The target is a STAS/SEC14 domain-containing protein from Sorangium.

Target sequence: MLELLRNAHHTVTIDPVSQIARVTRSALPSESVAQFEELWMEVSRALDRVDRHRLCLLIDLRAAVGRNDPQFEAAMQRIRPPVMGRFRRVAILVRTTAGALQIQRHFREDGIDRMIGSDEARLLDYLREAPARVR

Starting nanobody, numbered sequentially along the chain: QVQLQESGGGLVQAGGSLRLSCAASAAGITPNWLGWYRQAPGKERAAAAAASSEGILRAADSVKGRFTISRDNAKNTVYLQMNSLKPEDTAVYYCAAWVLTDYLRTYWGQGTQVTVSS

A model of the two together, with the target as the first chain:
Amino acid sequence: MLELLRNAHHTVTIDPVSQIARVTRSALPSESVAQFEELWMEVSRALDRVDRHRLCLLIDLRAAVGRNDPQFEAAMQRIRPPVMGRFRRVAILVRTTAGALQIQRHFREDGIDRMIGSDEARLLDYLREAPARVR
Amino acid sequence: QVQLQESGGGLVQAGGSLRLSCAASAAGITPNWLGWYRQAPGKERAAAAAASSEGILRAADSVKGRFTISRDNAKNTVYLQMNSLKPEDTAVYYCAAWVLTDYLRTYWGQGTQVTVSS
């Protein structure tokens, strides 16, 4: 794994074999909405060090503590485009099916092609299912 | 600038072995990863194996146990030992280098043909 970022909240790695960028969120909660947004923008800057359109993205949120606060939901909407944009495909791995449905509700309006689920193998198959590639 | 020189491809009978080499020439740069991809006729290019500059080795499930990757950092060279070759291993094999500076860049070799006859 090639490591782009490691801090208390996020690890960002790239697997040259699968050509998947992985963002892993720890269980450590954010101290504020401002910190939450800043930490995700740090992830976005790390991902900007790579050619995103040649990679797929897996965001692993299984350890993350869920937040329902409208302020955190609004912040999540703001960070989604800079974090997830321009990848070939995006998958979001969550602990439970209920969590997947909650996140999916927010995604239907941003136009990003993605899959959300709790089955890592199925998500990895989705990311590896490439349409015919040109060189 | 990284240039990749592949060698060692060719024609071999099923059950045989080949060893591929890829030398990376890069002024003052050690690629973070060097590896091999392959493209069989009518198929997409897929990773076979890769080695990090720090000694981490990765291989695709399809070649585990048959292909062994090794890397010599002093020579910036990666080797792919291919044993127990099958006709399904017939492909163009491409060397690839991943170099992280302020931006991650991927470099490709021109490819070397491996043909496994039954």
């Amino acid at each position: 794994m090639l490591e782009l970022l490691r801090n208390a909240h996020h690890t960002v790695t790239i697997d040259p074999v699968s050509q998947i960028a992985r963002v892993t969120r720890s269980a450590l909660p954010s101290e504020s909405v401002a910190q939450f947004e800043e930490l995700w923008m740090e992830v976005s800057r790390a991902l900007d060090r790579v050619d995103r359109h040649r990679l797929c993205l897996l965001i692993d949120l299984r350890a993350a503590v869920g937040r329902n606060d409208p302020q955190f939901e609004a912040a999540m909407q703001r960070i989604r485009p800079p974090v997830m944009g321009r990848f070939r495909r995006v998958a979001i791995l969550v602990r439970t099916t209920a969590g997947a449905l909650q996140i999916q509700r927010h995604f239907r309006e941003d136009g990003i092609d993605r899959m959300i689920g709790s089955d890592e193998a199925r998500l990895l198959d989705y990311l590896r299912e490439a349409p015919a590639r040109v060189r | 600038q990284v240039q990749l020189q592949e060698s060692g491809g060719g024609l071999v009978q099923a059950g045989g072995s080949l060893r591929l080499s890829c030398a990376a020439s890069a002024a003052g740069i050690t690629p973070n990863w060097l590896g091999w991809y392959r493209q069989a006729p009518g198929k997409e290019r897929a990773a076979a194996a890769a080695a990090s500059s720090e000694g981490i080795l990765r291989a695709a499930d399809s070649v585990k146990g048959r292909f062994t990757i090794s890397r010599d950092n002093a020579k910036n060279t990666v080797y792919l030992q291919m044993n127990s070759l099958k006709p399904e291993d017939t492909a163009v094999y491409y060397c690839a280098a991943w170099v992280l500076t302020d931006y991650l860049r991927t470099y490709w070799g021109q490819g070397t043909q491996v043909t496994v006859s039954s």

None of these binders was made or tested; all structures and binding effects are predictions.

## Mutant 1: Asp102 to Glu

Changing Asp102 to Glu in the binder's CDR3 gives higher predicted affinity. Asp only grazes target Arg49, whereas Glu hydrogen-bonds to it through its backbone, although binder Tyr103 loses contact with target Val50. The charge is unchanged, so the gain may come from how the loop sits. Glu102 is carried forward.

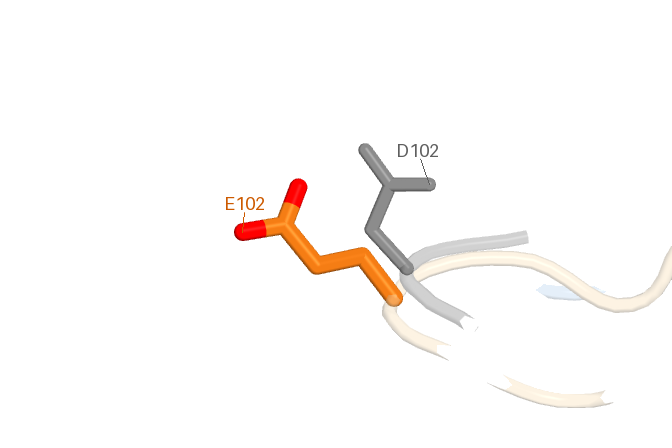
Asp102 to Glu, with the old side chain gray and the new one orange; target residues, blue in close-ups, are too distant to appear here. The close-ups each come from a single predicted structure, whose polar contacts are dashed; a bond that most other predictions lack is treated as absent in the text.

## Mutant 2: Leu104 to Trp

With Leu104 to Trp, also in CDR3, predicted binding is much weaker. Leu rests against target Leu2 and Val50 and shares a backbone-to-backbone hydrogen bond with Arg49. The mutant cannot be placed reliably on the target, perhaps because the indole ring is too bulky for this spot.

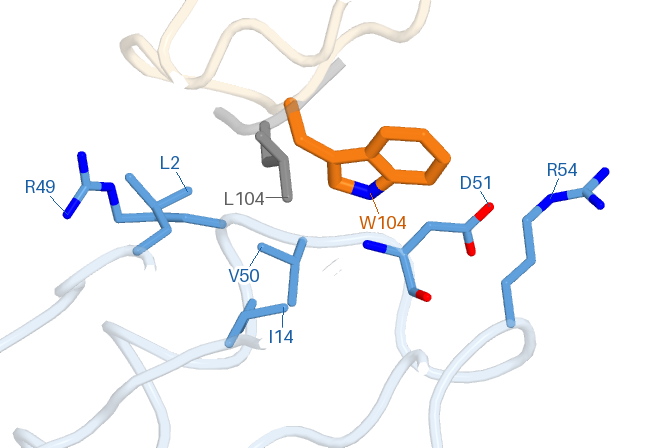
Leu104 to Trp among target Leu2, Ile14, Arg49 and Val50.

## Mutant 3: Trp33 to Ile

In CDR1, Trp33 to Ile makes predicted affinity much higher. Both side chains lie against target Pro16, but now binder Ala50 reaches that proline too. A smaller hydrophobic residue may let the surfaces settle closer together. This becomes the best design so far.

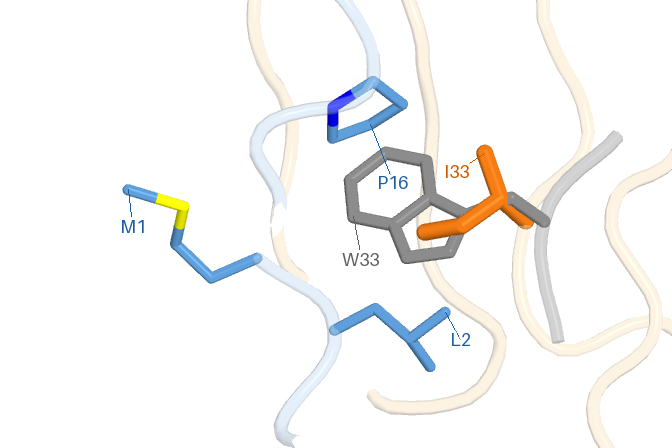
Trp33 to Ile beside target Met1, Leu2 and Pro16.

## Mutant 4: Leu104 to Glu

Leu104 to Glu leaves predicted affinity far lower. No dependable model of the complex emerges, but Leu's partners suggest a reason: target Leu2 and Val50 are nonpolar and offer a carboxylate nothing in return for shedding its water.

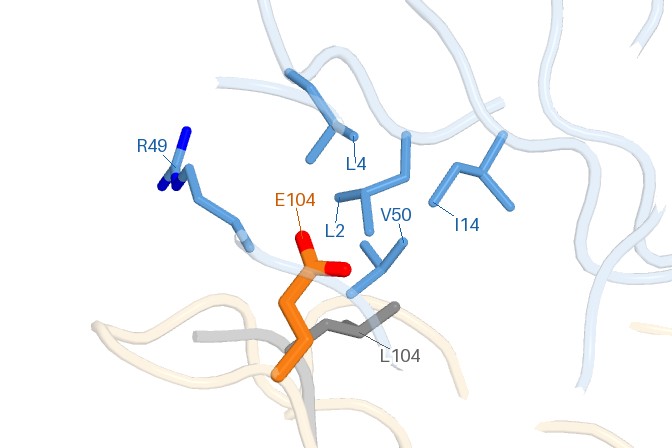
Leu104 to Glu, overlaid on the earlier design's pose, near target Leu2, Arg49 and Val50.

## Mutant 5: Arg58 to Phe

Changing Arg58 to Phe in CDR2 gives much weaker predicted binding. Arg touches target Val17 and, in the starting model, also forms a salt bridge with Asp15. The mutant's placement is uncertain, so lost charge pairing is only a possible cause.

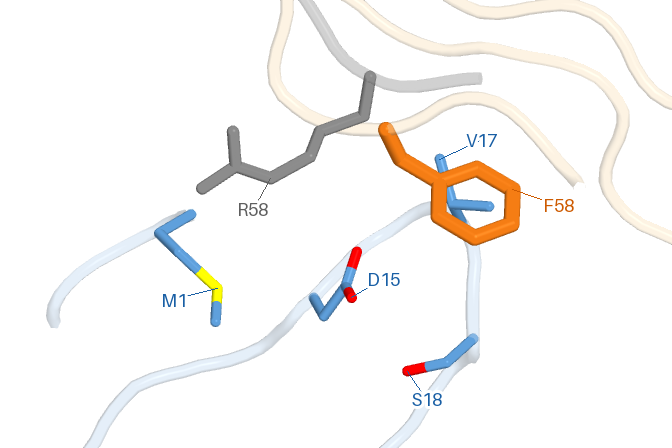
Arg58 to Phe, overlaid on the earlier design's pose, near target Met1, Asp15, Val17 and Ser18.

## Mutant 6: Positions 33, 58 and 102

Together, Ile33 to Trp, Arg58 to Lys and Glu102 to Asp make predicted affinity much lower. The outgoing residues contact target Pro16, Val17 and Arg49, respectively, and the mutant has no convincing binding mode. Two substitutions undo earlier gains, so the effect of Lys cannot be separated out.

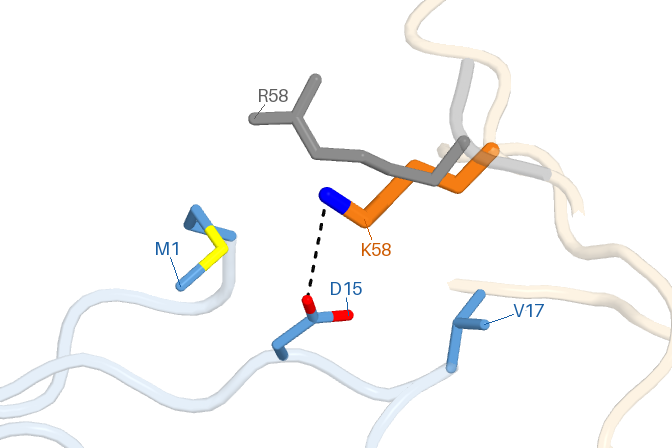
Arg58 to Lys near target Met1, Asp15 and Val17.

## Mutant 7: Positions 33, 56 and 57

When Ile33 to Trp accompanies Ile56 to Thr and Leu57 to Thr in CDR2, predicted binding is far weaker. Trp touches target Leu2 and Pro16, but binder Ala50 loses target Pro16 and binder Leu100 loses target Arg49. Ile56 only brushes target Met1, and neither Thr makes a lasting contact. The return of Trp is a plausible cause, given mutant 3, though the threonines may contribute.

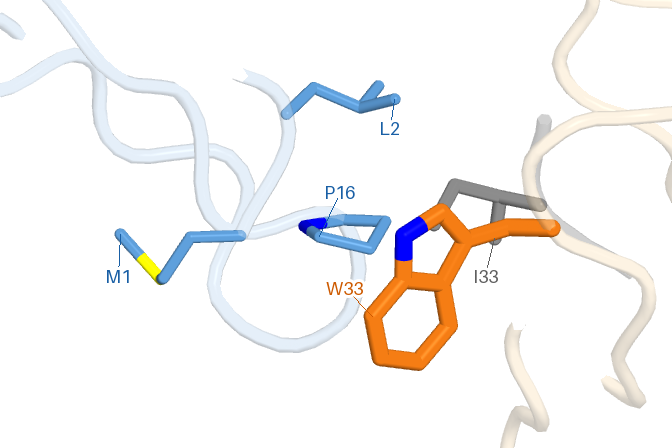
Ile33 to Trp beside target Met1, Leu2 and Pro16.

## Mutant 8: Positions 57, 102 and 103

Combining Leu57 to Thr, Glu102 to Asn and Tyr103 to Arg gives stronger predicted binding. Arg103 keeps Tyr's packing against target Arg49 and adds a hydrogen bond to the backbone of target Asp48, a role that suits a long, flexible donor. Binder Trp98 also gains contact with target Leu2.

Asn102 loses Glu's backbone bond to target Arg49, and position 57 still makes no steady contact. No substitution can take sole credit, and all three join Ile33 in the best design so far.

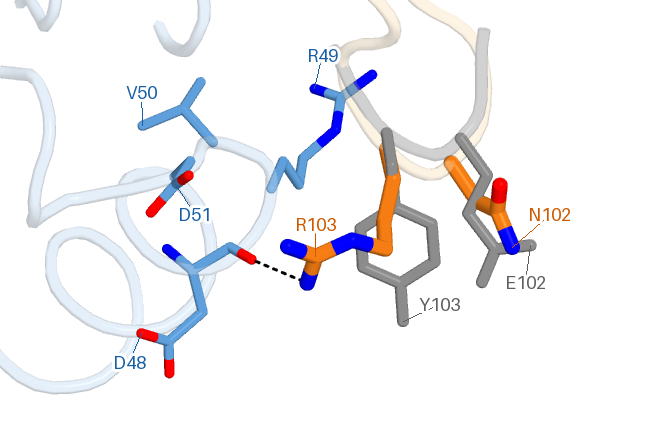
Tyr103 to Arg and Glu102 to Asn near target Asp48, Arg49, Val50 and Asp51.

## Mutant 9: Leu104 to Ala

After Leu104 to Ala, predicted affinity is much lower. Ala preserves the backbone bond with target Arg49 and the contact with Val50, but no longer reaches Leu2. Spanning both hydrophobic partners appears to be an important part of Leu's job.

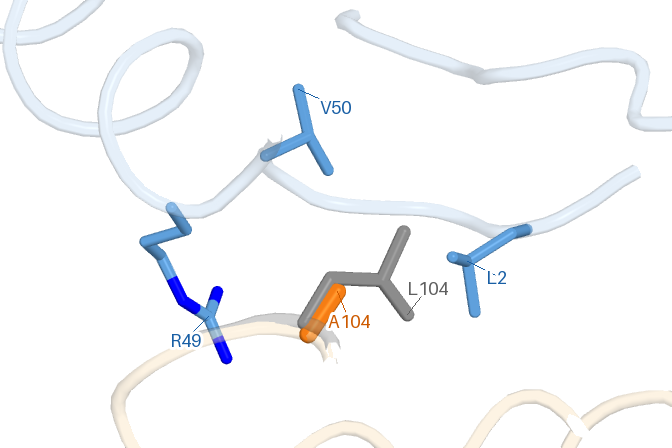
Leu104 to Ala with target Leu2, Arg49 and Val50.

## Mutant 10: Arg103 to Asn

Arg103 to Asn yields far weaker predicted binding. Where Arg bonds to the backbone of target Asp48 and lies against Arg49, Asn only skims both. It can also donate hydrogen bonds, but is probably too short to do so here.

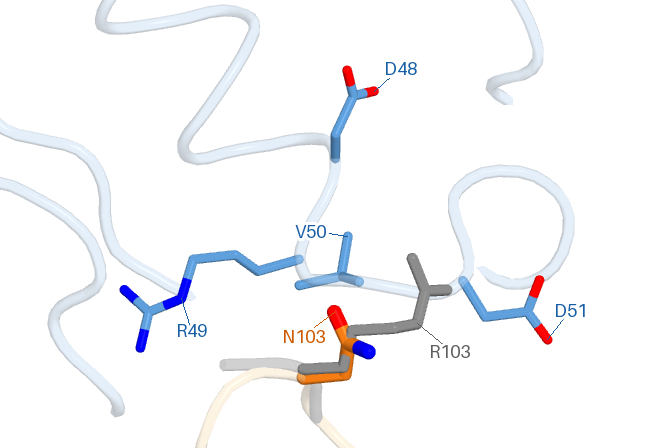
Arg103 to Asn near target Asp48, Arg49, Val50 and Asp51.

## Mutant 11: Positions 33, 98 and 102

With Ile33 to Leu, Trp98 to Ile and Asn102 to Ile, predicted affinity is far lower. Leu33 retains contact with target Leu2 and Pro16, and position 102 stays marginal. In CDR3, Ile98 gives up most of Trp's packing against target Leu2, Ile14 and Pro16, while binder Ala50 loses that proline. The contacts point toward position 98, but this mutant does not isolate it.

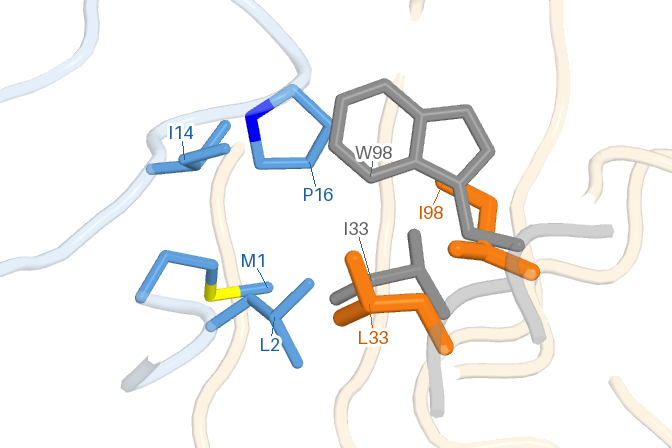
Ile33 to Leu and Trp98 to Ile with target Met1, Leu2, Ile14 and Pro16.

## Mutant 12: Arg58 to Tyr

Changing Arg58 to Tyr makes predicted binding much weaker. In the best design so far, Arg forms a salt bridge with target Asp15 and touches Val17. Tyr keeps the Val17 contact and bonds to the backbone of target Met1, but the salt bridge goes, as does binder Ala50's contact with target Pro16. The new hydrogen bond apparently cannot repay those losses.

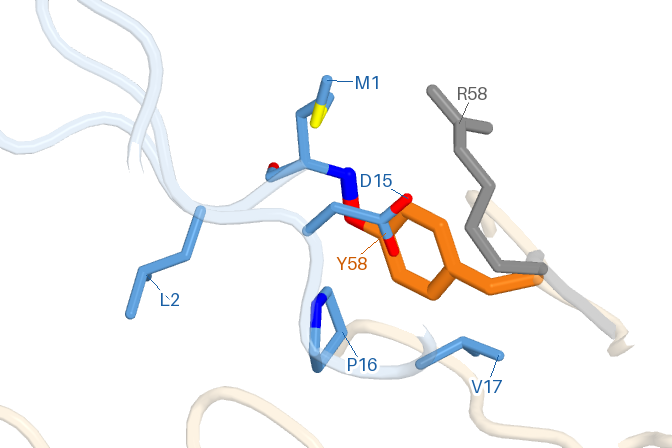
Arg58 to Tyr near target Met1, Asp15, Pro16 and Val17.

## Mutant 13: Asn32 to Phe

For Asn32 to Phe in CDR1, predicted affinity is much lower. Asn sits against target Leu2, which might seem a good partner for Phe. The ring may not fit, but without a reliable model of this complex, the contacts cannot say.

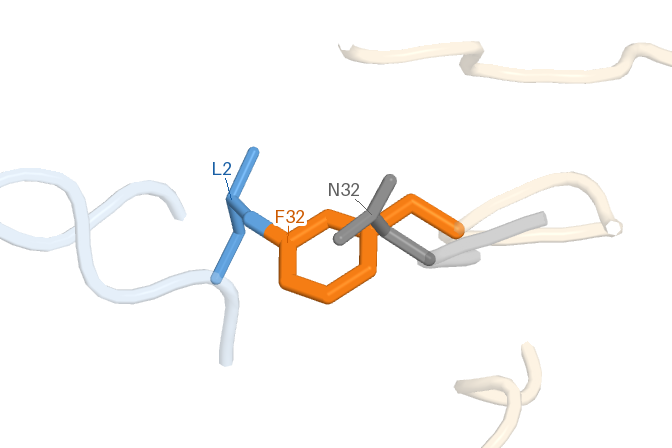
Asn32 to Phe beside target Leu2.

## Mutant 14: Thr101 to Trp

Thr101 to Trp in CDR3 leaves predicted binding about the same. Both residues hydrogen-bond to target Arg49 through their own backbone, which probably explains why such different side chains are tolerated. Thr stays.

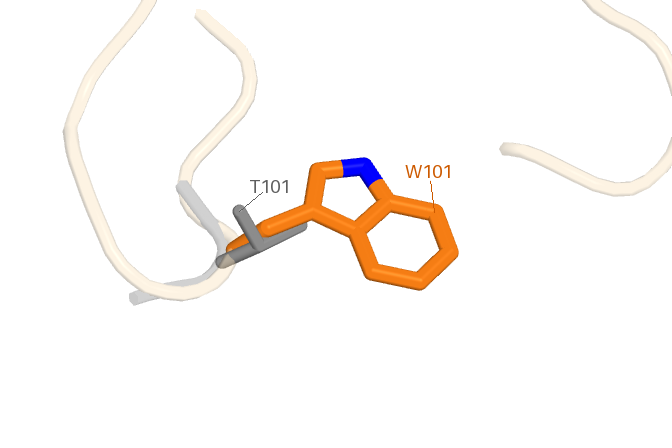
Thr101 to Trp, with no target residue near enough to draw.

## Mutant 15: Leu104 to Glu in a new background

Leu104 to Glu, now made in mutant 8, again gives far lower predicted affinity. Glu keeps the backbone bond with target Arg49 and the Val50 contact, and even adds a salt bridge to target Arg54. Like Ala, however, it loses target Leu2, suggesting that hydrophobic packing is worth more here than a charge pair.

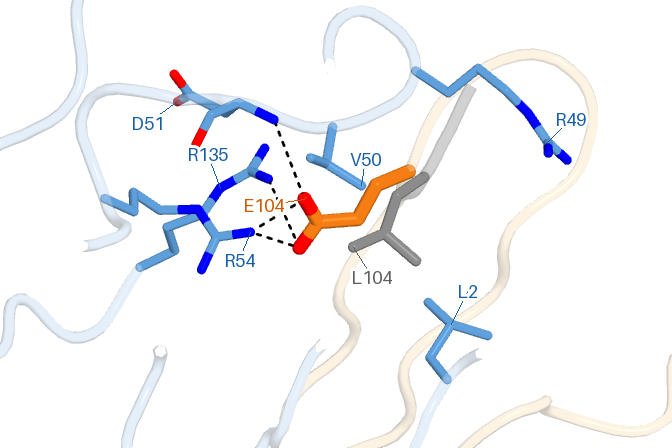
Leu104 to Glu among target Leu2, Arg49, Val50 and Arg54.

## Mutant 16: Ile33 to Gln

With Ile33 to Gln, predicted binding is much weaker. Gln still touches target Pro16, but trades Ile's packing against target Leu2 for a hydrogen bond to the Met1 backbone. A polar amide seems a poor match for this nonpolar patch.

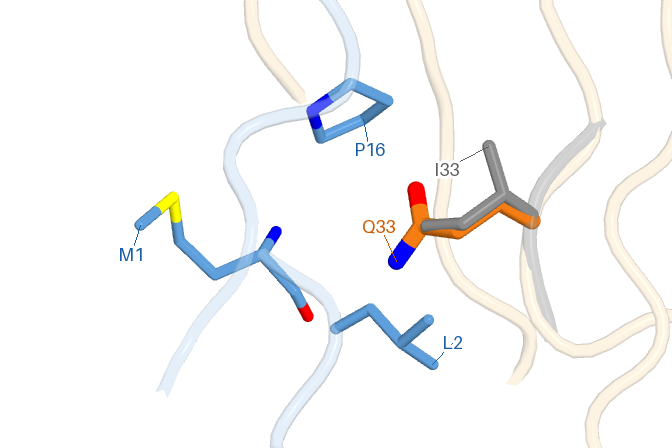
Ile33 to Gln beside target Met1, Leu2 and Pro16.

## Mutant 17: Arg105 to Lys

Arg105 to Lys in CDR3 leaves predicted affinity essentially unchanged. Neither residue consistently touches the target, and the positive charge is conserved. Arg is retained.

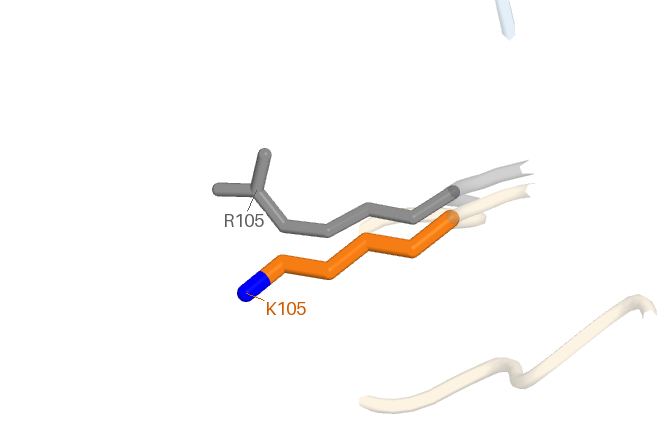
Arg105 to Lys, with no target residue close enough to show.

## Mutant 18: Trp98 to Ile

Trp98 to Ile alone gives lower predicted affinity. Trp's broad ring covers target Leu2, Ile14 and Pro16, whereas Ile merely grazes Leu2 and Pro16. Binder Ala50 also loses the proline, and a new salt bridge between binder Arg103 and target Asp51 does not make up the difference. The drop is smaller than in mutant 11, so the other substitutions there probably added to the cost.

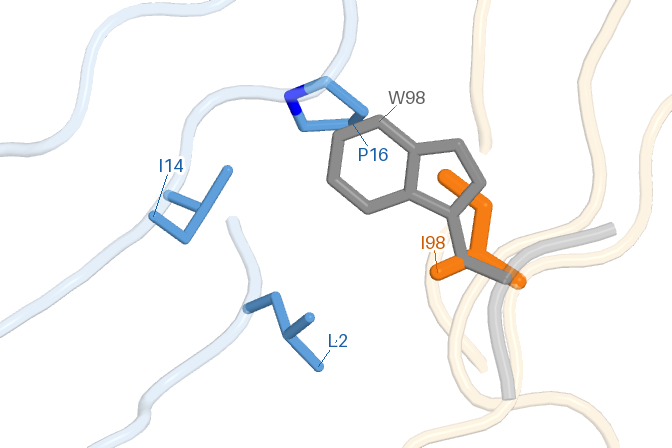
Trp98 to Ile with target Leu2, Ile14 and Pro16.

## The final design and what the target wants

Mutant 8 is the best design overall, with much higher predicted affinity than the start and a moderately confident modelled interface. Its net substitutions are Trp33 to Ile, Leu57 to Thr, Asp102 to Asn and Tyr103 to Arg.

Final sequence: QVQLQESGGGLVQAGGSLRLSCAASAAGITPNILGWYRQAPGKERAAAAAASSEGITRAADSVKGRFTISRDNAKNTVYLQMNSLKPEDTAVYYCAAWVLTNRLRTYWGQGTQVTVSS

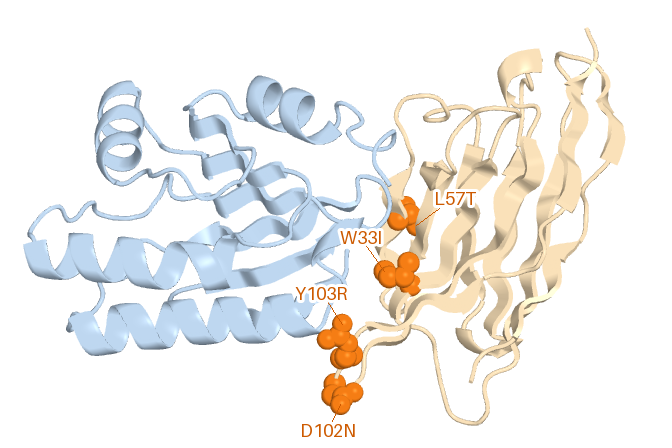
The final complex, with the target pale blue, the binder pale orange and side chains that differ from the start as orange spheres.

The predictions favor well-fitted hydrophobic side chains over target Leu2, Ile14, Pro16 and Val50: a compact Ile at binder position 33, a broad Trp at 98 and Leu at 104. Around them, they favor Arg58 to pair with target Asp15 and a long donor, Arg103, to reach the backbone of target Asp48. Binder Tyr37, Ala47, Ala50 and Leu100 also contact the target but were never varied. Positions 101 and 105, which bind through the backbone or make no steady contact, each tolerate the substitution tried.

The models argue against Trp or Gln at 33, Phe at 32, aromatics at 58, shorter side chains at 98 or 103, and tiny, bulky or acidic ones at 104. In these predictions, a new polar bond does not compensate for lost packing against target Leu2.